# Designing a minibinder for TrmO

The target was the tRNA (N6-threonylcarbamoyladenosine(37)-N6)-methyltransferase TrmO from unclassified Candidatus Bathyarchaeota, possibly a single domain of it.

Target sequence: MLDRGWINLNQINAKPIGFVKTKLSESMLKKRRYNSDIIIRSEYEHGLKGIEKFSHLNVVFWMNRIHEKERNNLKARPRGRSDMPLIGVFATRSPHRPNPIGLTLVELVRRKKNLLTVKGLDAINGTPILDLKPYDKWDSAKNIRVPNWWSQLADKKND

Starting binder: SDEEEDEELEDDLQELLDALKDYAEEDDLEIIKEKIGKNVFKLIFFVDDDGKKEEIVVTINLKDEDDWDDLQDVYDEIAFIFLTKKYFDN

Backbone model:
Amino acid sequence: MLDRGWINLNQINAKPIGFVKTKLSESMLKKRRYNSDIIIRSEYEHGLKGIEKFSHLNVVFWMNRIHEKERNNLKARPRGRSDMPLIGVFATRSPHRPNPIGLTLVELVRRKKNLLTVKGLDAINGTPILDLKPYDKWDSAKNIRVPNWWSQLADKKND
Amino acid sequence: SDEEEDEELEDDLQELLDALKDYAEEDDLEIIKEKIGKNVFKLIFFVDDDGKKEEIVVTINLKDEDDWDDLQDVYDEIAFIFLTKKYFDN
């Protein structure tokens, strides 16, 4: 039962199911309030059956602009700030990580065939989409705790 | 400052309109932006969908999130016209 493909856990191949289509700049998209389109490859269109019954989706995408040499950093100061602790990359959402996978919760605005319009996607034009997963109440956690430095960045009225 | 925030919102509005313009060939979409008050703009979209001409008027207060949502709906509708013609031919 163990063939070479199964045993080769050092290489994982993923095929993008679609890509982002938007005319908005990265700075506009980072505000998480504007709509973007996701164009799903036609061979995967049937996988969208029933998706419009969900108001929200998790979009999994590959940040293909991150150069290979930028993916070896396992520690960083958040946002490069000297007043931030030196922490492990997995305690951040930095794109400069071993696998630059993006994960963004979006509102599904509408679907027509293989075209999805979503609100709040922070991926730039042409970004490959790896997967879509519906958002459910089981994905919601209550009474969460984050470090103080994390809260400071989220509450950045001065930036 | 309130002035910096107002300028940022006006820049965001202009970028959104410029992005919409990029979906259309030069003569298929005309956008007129008229400031009619503090943080209040009247937007007129002249859309030519293969000779089928439409005029859409939107008033937006940049401090009103519901107005931004309404503008986004109009943006999507117009962009959809040109995007679907280009990619779906239906």

Every structure and binding outcome here came from computer prediction, not from measurement.

## The two helices

Our first mutant, Leu16Val/Tyr23Phe/Asp69Gln, was predicted to weaken binding. In the parent, the best binder so far, Leu16 and Tyr23 on helix 1 lay against the target's Leu24/Tyr34 patch and Lys23, respectively. Asp69 on helix 2 formed a salt bridge with target Lys119, which neutral glutamine cannot do. The mutant had no reliable pose, so the cause remained open.

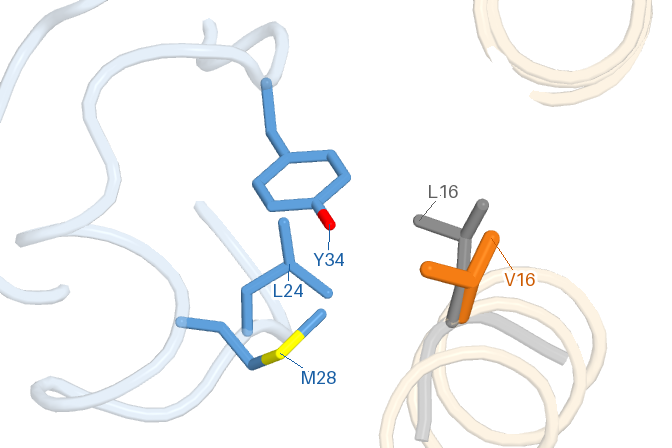
Leu16Val near target Leu24, Met28 and Tyr34, with the old side chain gray, the new one orange and target residues blue. Here and below, any dashes link polar atoms that lie close in one sampled model; the text goes by what most predictions agree on, which may be fewer bonds.

Asp12Ser, on helix 1, was predicted to diminish binding. The aspartate had touched the target's Met28 and paired with its Lys31. The mutant could not be placed with confidence, but serine is short and uncharged, so the lost salt bridge was a likely reason. We kept the parent.

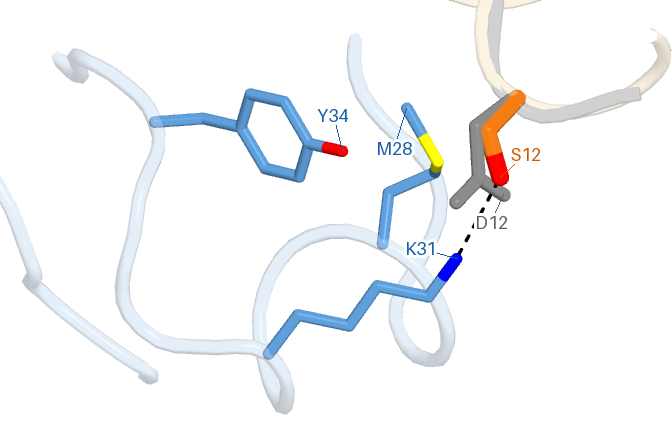
Asp12Ser with target Met28, Lys31 and Tyr34.

The same substitution on helix 2, Asp76Ser, was predicted to boost binding. Like aspartate, serine hydrogen-bonded to the target's Asn35, while its backbone held the target's Arg110. Packing against Asn35 disappeared, as did that of binder Asp12 against Lys31, so the contacts did not explain the gain. This mutant became the parent.

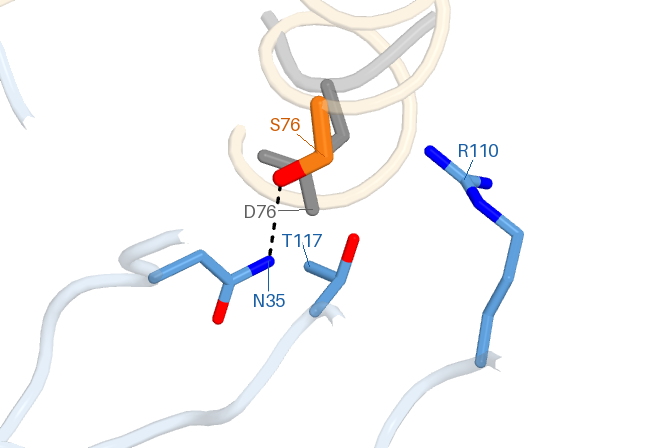
Asp76Ser with target Asn35, Arg110 and Thr117.

Glu15Thr/Glu77Ser/Phe88Tyr was expected to be a much weaker binder. Glu15 on helix 1 had hydrogen-bonded to the target's Ser25, including its backbone, and threonine probably fell short. Glu77 had only grazed target Arg110, while Phe88, in the terminal loop, had rested on target Asn114 and Leu115. Without a dependable pose, we could not divide the blame.

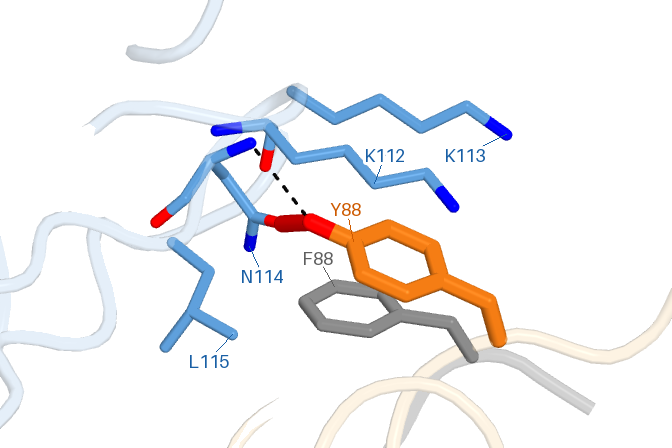
Phe88Tyr with target Lys112, Lys113, Asn114 and Leu115.

## Helix 2 and the target's strands

For Gln72Arg/Glu77Val, the predicted effect was deleterious. Gln72 had packed against the target's Tyr34 and Asn35 and hydrogen-bonded with the latter. Arginine left Asn35 and bonded to the backbone of target Arg33, bringing like charges together. That repulsion may have outweighed the contacts gained by the binder's Leu16 and Ser76. Val77, like the glutamate, hardly reached target Arg110.

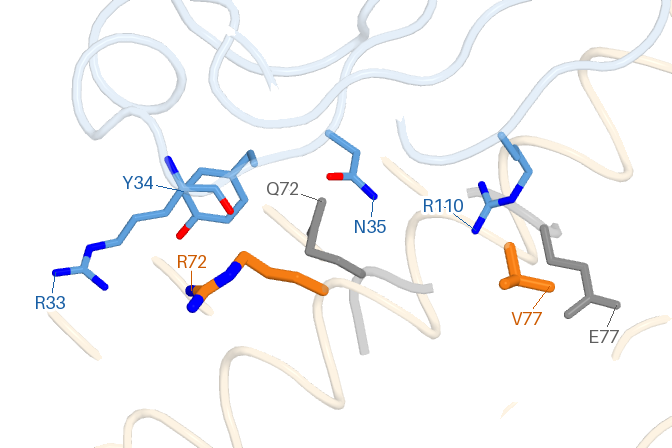
Gln72Arg/Glu77Val with target Arg33, Tyr34, Asn35 and Arg110.

Gln72Met/Phe80Asn was predicted to strengthen binding greatly. Methionine gave up glutamine's bond to the backbone of target Asn35, but kept its own backbone bond and the packing on Tyr34 and Asn35. Phe80 had simply leaned on the target's Lys112 and Leu115. Asparagine stayed against Leu115 and added hydrogen bonds to target Asp37, Arg110 and Thr117, plausibly because an amide can both donate and accept them. We carried both changes forward, their separate shares unknown.

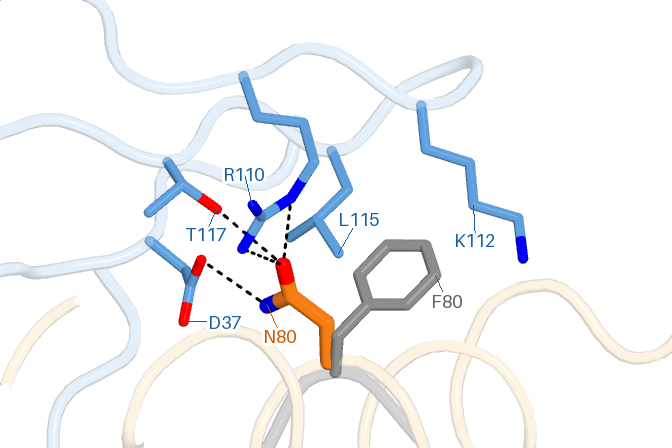
Phe80Asn with target Asp37, Arg110, Lys112, Leu115 and Thr117.

## Helix 1 and the target's lysines

Asp22Ser was predicted to be neutral. The aspartate had rested against the target's Lys23, and serine merely brushed it, suggesting that this contact contributed little. The parent stayed.

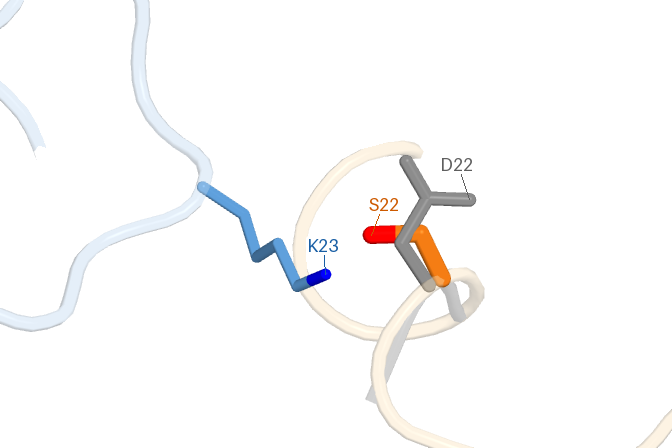
Asp22Ser with target Lys23.

Predicted binding was also about the same for Asp12Glu/Thr84Val. Glutamate preserved the contacts with target Met28 and Lys31, and its extra length added a salt bridge to Arg33 and a hydrogen bond to Tyr34. On helix 2, Thr84 had touched target Lys112, whereas valine only skimmed Leu115. The changes may have cancelled or each mattered little, and neither was kept.

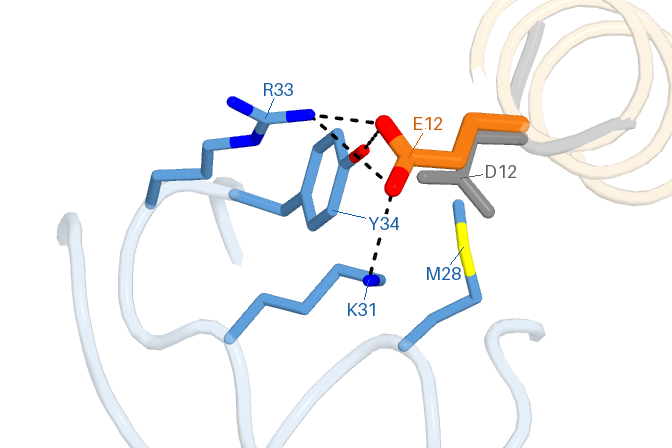
Asp12Glu with target Met28, Lys31, Arg33 and Tyr34.

## Around Asp37, Leu115 and Tyr34 of the target

Glu15His/Tyr23Phe/Asn80Leu was predicted to diminish binding sharply, and no trustworthy pose emerged. Leucine could not supply Asn80's hydrogen bonds to the target's Asp37, Arg110 and Thr117. Histidine may also have disturbed Glu15's hold on target Ser25, while phenylalanine removed a hydroxyl from the ring beside target Lys23. Any of these could have contributed.

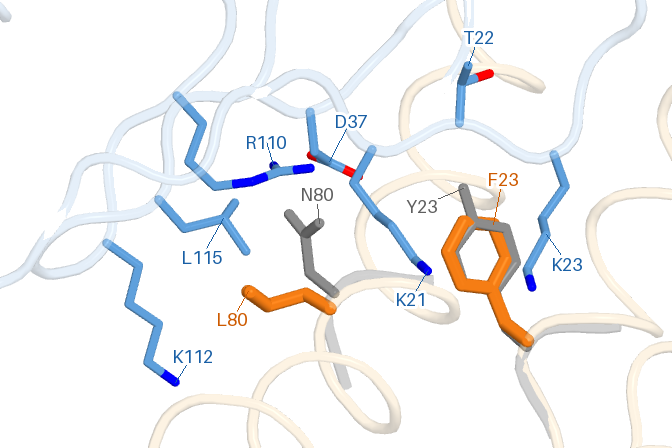
Asn80Leu and Tyr23Phe with target Lys21, Thr22, Lys23, Asp37, Arg110, Lys112 and Leu115.

With Asn80Ala alone, we obtained what was expected to be a weaker binder. Alanine lost asparagine's hydrogen bonds and scarcely touched the target's Arg110 and Leu115, while binder Ala19 slipped off target Leu24. This was our most direct evidence that the asparagine side chain mattered.

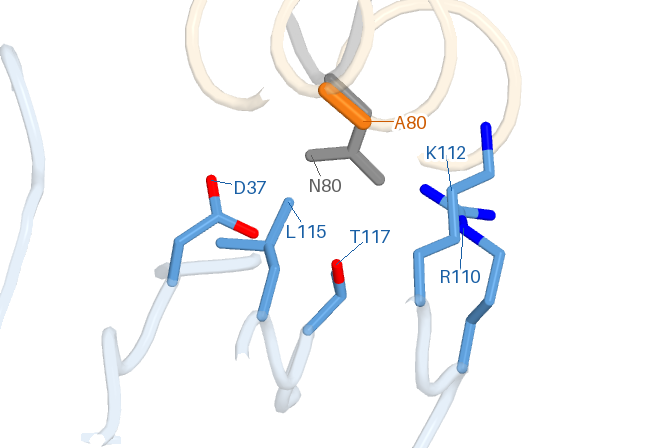
Asn80Ala with target Asp37, Arg110, Lys112, Leu115 and Thr117.

Leu16Val/Glu65Tyr was predicted to be strongly deleterious. Leu16 had packed on the target's Leu24, and Glu65 on helix 2 had formed a salt bridge with its Arg33. Trading that charge for a bulky ring was a plausible cost, though the pose was too uncertain to tell.

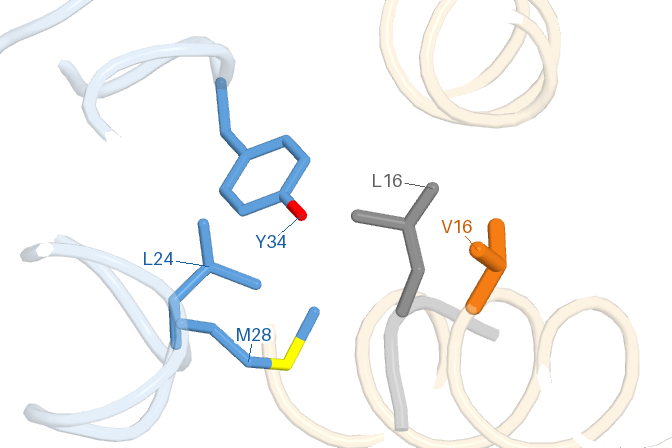
Leu16Val with target Leu24, Met28 and Tyr34.

Glu54Lys/Val57Ile/Asn80His was predicted to weaken binding. Positions 54 and 57, on the binder's third strand, made no lasting target contact before or after. Histidine kept asparagine's hydrogen-bond partners and added packing on target Thr117, so the contacts left the decline unexplained.

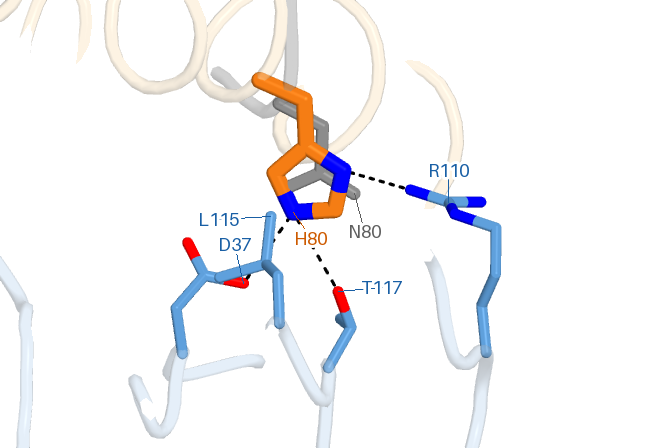
Asn80His with target Asp37, Arg110, Leu115 and Thr117.

Leu16Val/Leu83Ile/Thr84Ile was predicted to be beneficial. Val16 packed on the target's Tyr34 instead of Leu24. On helix 2, Ile83 retained leucine's contacts with target Lys21, Asp37 and Leu115, while Ile84 met Leu115 where threonine had met Lys112, a sensible hydrophobic pairing. The binder's tyrosines gained too: Tyr23 packed on Lys21 and hydrogen-bonded to the Lys23 backbone, and Tyr87 hydrogen-bonded to Lys21. No change could take sole credit, but Leu16Val was evidently tolerable in this company. This mutant became the parent.

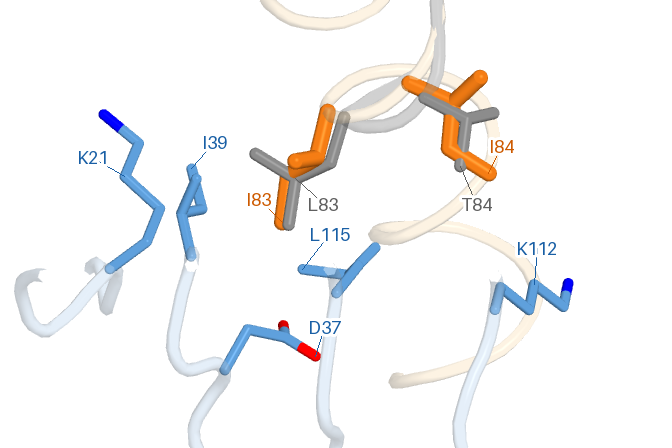
Leu83Ile/Thr84Ile with target Lys21, Asp37, Ile39, Lys112 and Leu115.

## Around Asn35 and Arg110 of the target

A large drop in binding was predicted for Tyr23Leu/Met72Ile/Ser76Gln, which found no convincing pose. Leucine lacked the ring and hydroxyl that Tyr23 had offered the target's Lys21 and Lys23. Branched isoleucine may have fitted target Tyr34 and Asn35 less well than flexible methionine, and glutamine may have crowded the space where Ser76 had bonded to Asn35.

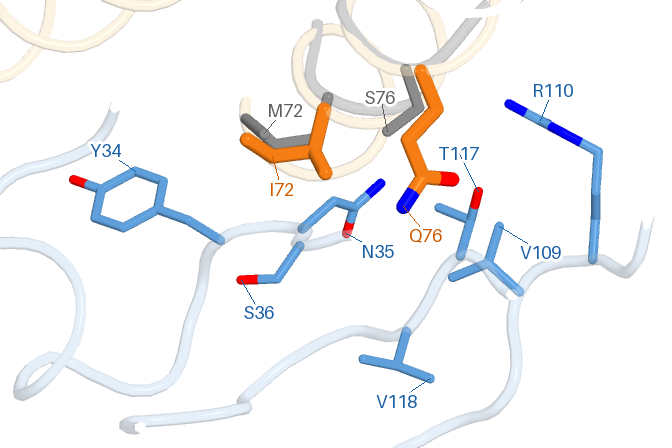
Met72Ile/Ser76Gln laid onto the parent's pose, with target Tyr34, Asn35, Val109, Arg110 and Thr117.

Asp12Thr/Asp69Gln/Met72Leu was expected to be a far weaker binder, again with an uncertain placement. It removed the acids that had paired with the target's Lys31 and Lys119, and put a branched side chain where methionine had lain along target Tyr34 and Asn35. The lost charges were reasonable suspects, although the changes could not be separated.

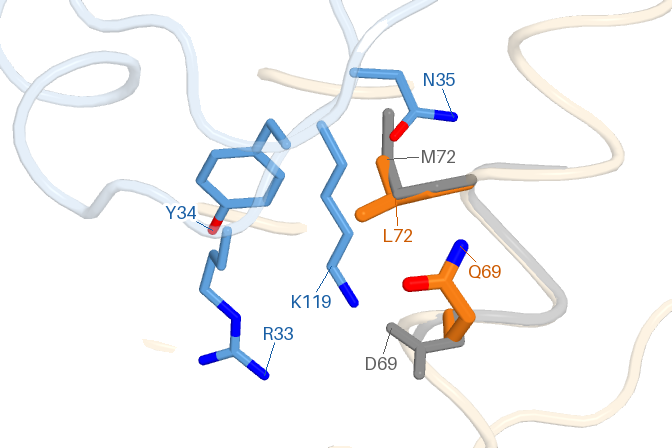
Met72Leu/Asp69Gln laid onto the parent's pose, with target Arg33, Tyr34, Asn35 and Lys119.

Asp73Phe/Asn80His was predicted to diminish binding severely. Asp73 on helix 2 had only grazed the target's Asn35 and Val109, and phenylalanine found nothing more. Histidine again kept asparagine's partners, but binder Ile84 shifted from target Leu115 to Lys112, and binder Tyr23 lost its bond to the Lys23 backbone. The added bulk may have unsettled the interface, though we could not say which ring was responsible.

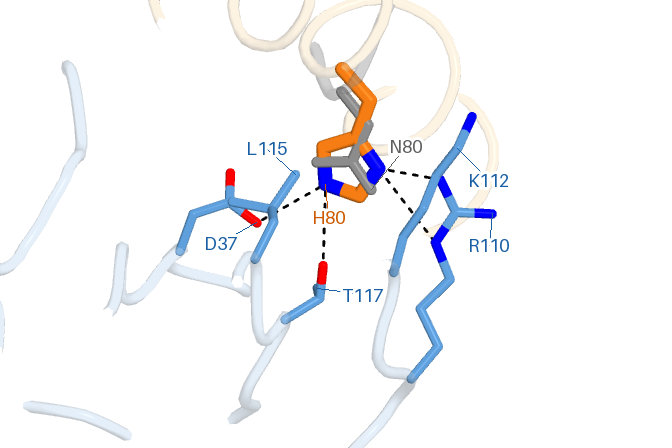
Asn80His with target Asp37, Arg110, Lys112, Leu115 and Thr117.

## What the target wants

The best design carried Leu16Val/Gln72Met/Ser76/Asn80 changes together with those at 83 and 84; written against the start, it was Leu16Val/Gln72Met/Asp76Ser/Phe80Asn/Leu83Ile/Thr84Ile. It was expected to be a much stronger binder, with a confidently modelled interface.

Final binder: SDEEEDEELEDDLQEVLDALKDYAEEDDLEIIKEKIGKNVFKLIFFVDDDGKKEEIVVTINLKDEDDWDDLMDVYSEIANIFIIKKYFDN

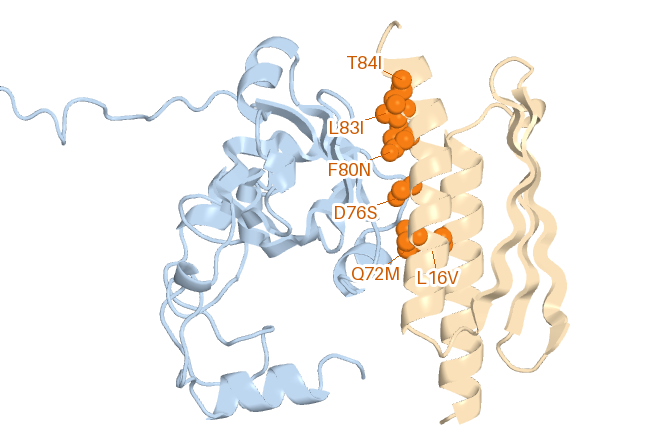
The final complex, with the target pale blue, the binder pale orange and side chains that differ from the start as orange spheres.

On the binder's helix 2, the predictions favored asparagine at 80, facing the target's Asp37, Arg110 and Thr117, and a small hydrogen-bonding serine at 76, beside Asn35. As parts of combined changes, they favored methionine at 72 against Tyr34 and Asn35, and isoleucines at 83 and 84 around Leu115, which binder Phe88 also covered.

On helix 1, they favored an acid at 12 for the target's Lys31, while position 22 tolerated serine. Less direct evidence supported keeping the binder's Glu15 for Ser25, Glu65 for Arg33, Asp69 for Lys119, and Tyr23 and Tyr87 near Lys21.

The predictions argued against stripping those acids, placing a positive charge at 72 beside target Arg33, or replacing binder Asn80. Even histidine, which kept the same hydrogen-bond partners, appeared only in mutants predicted to bind more weakly.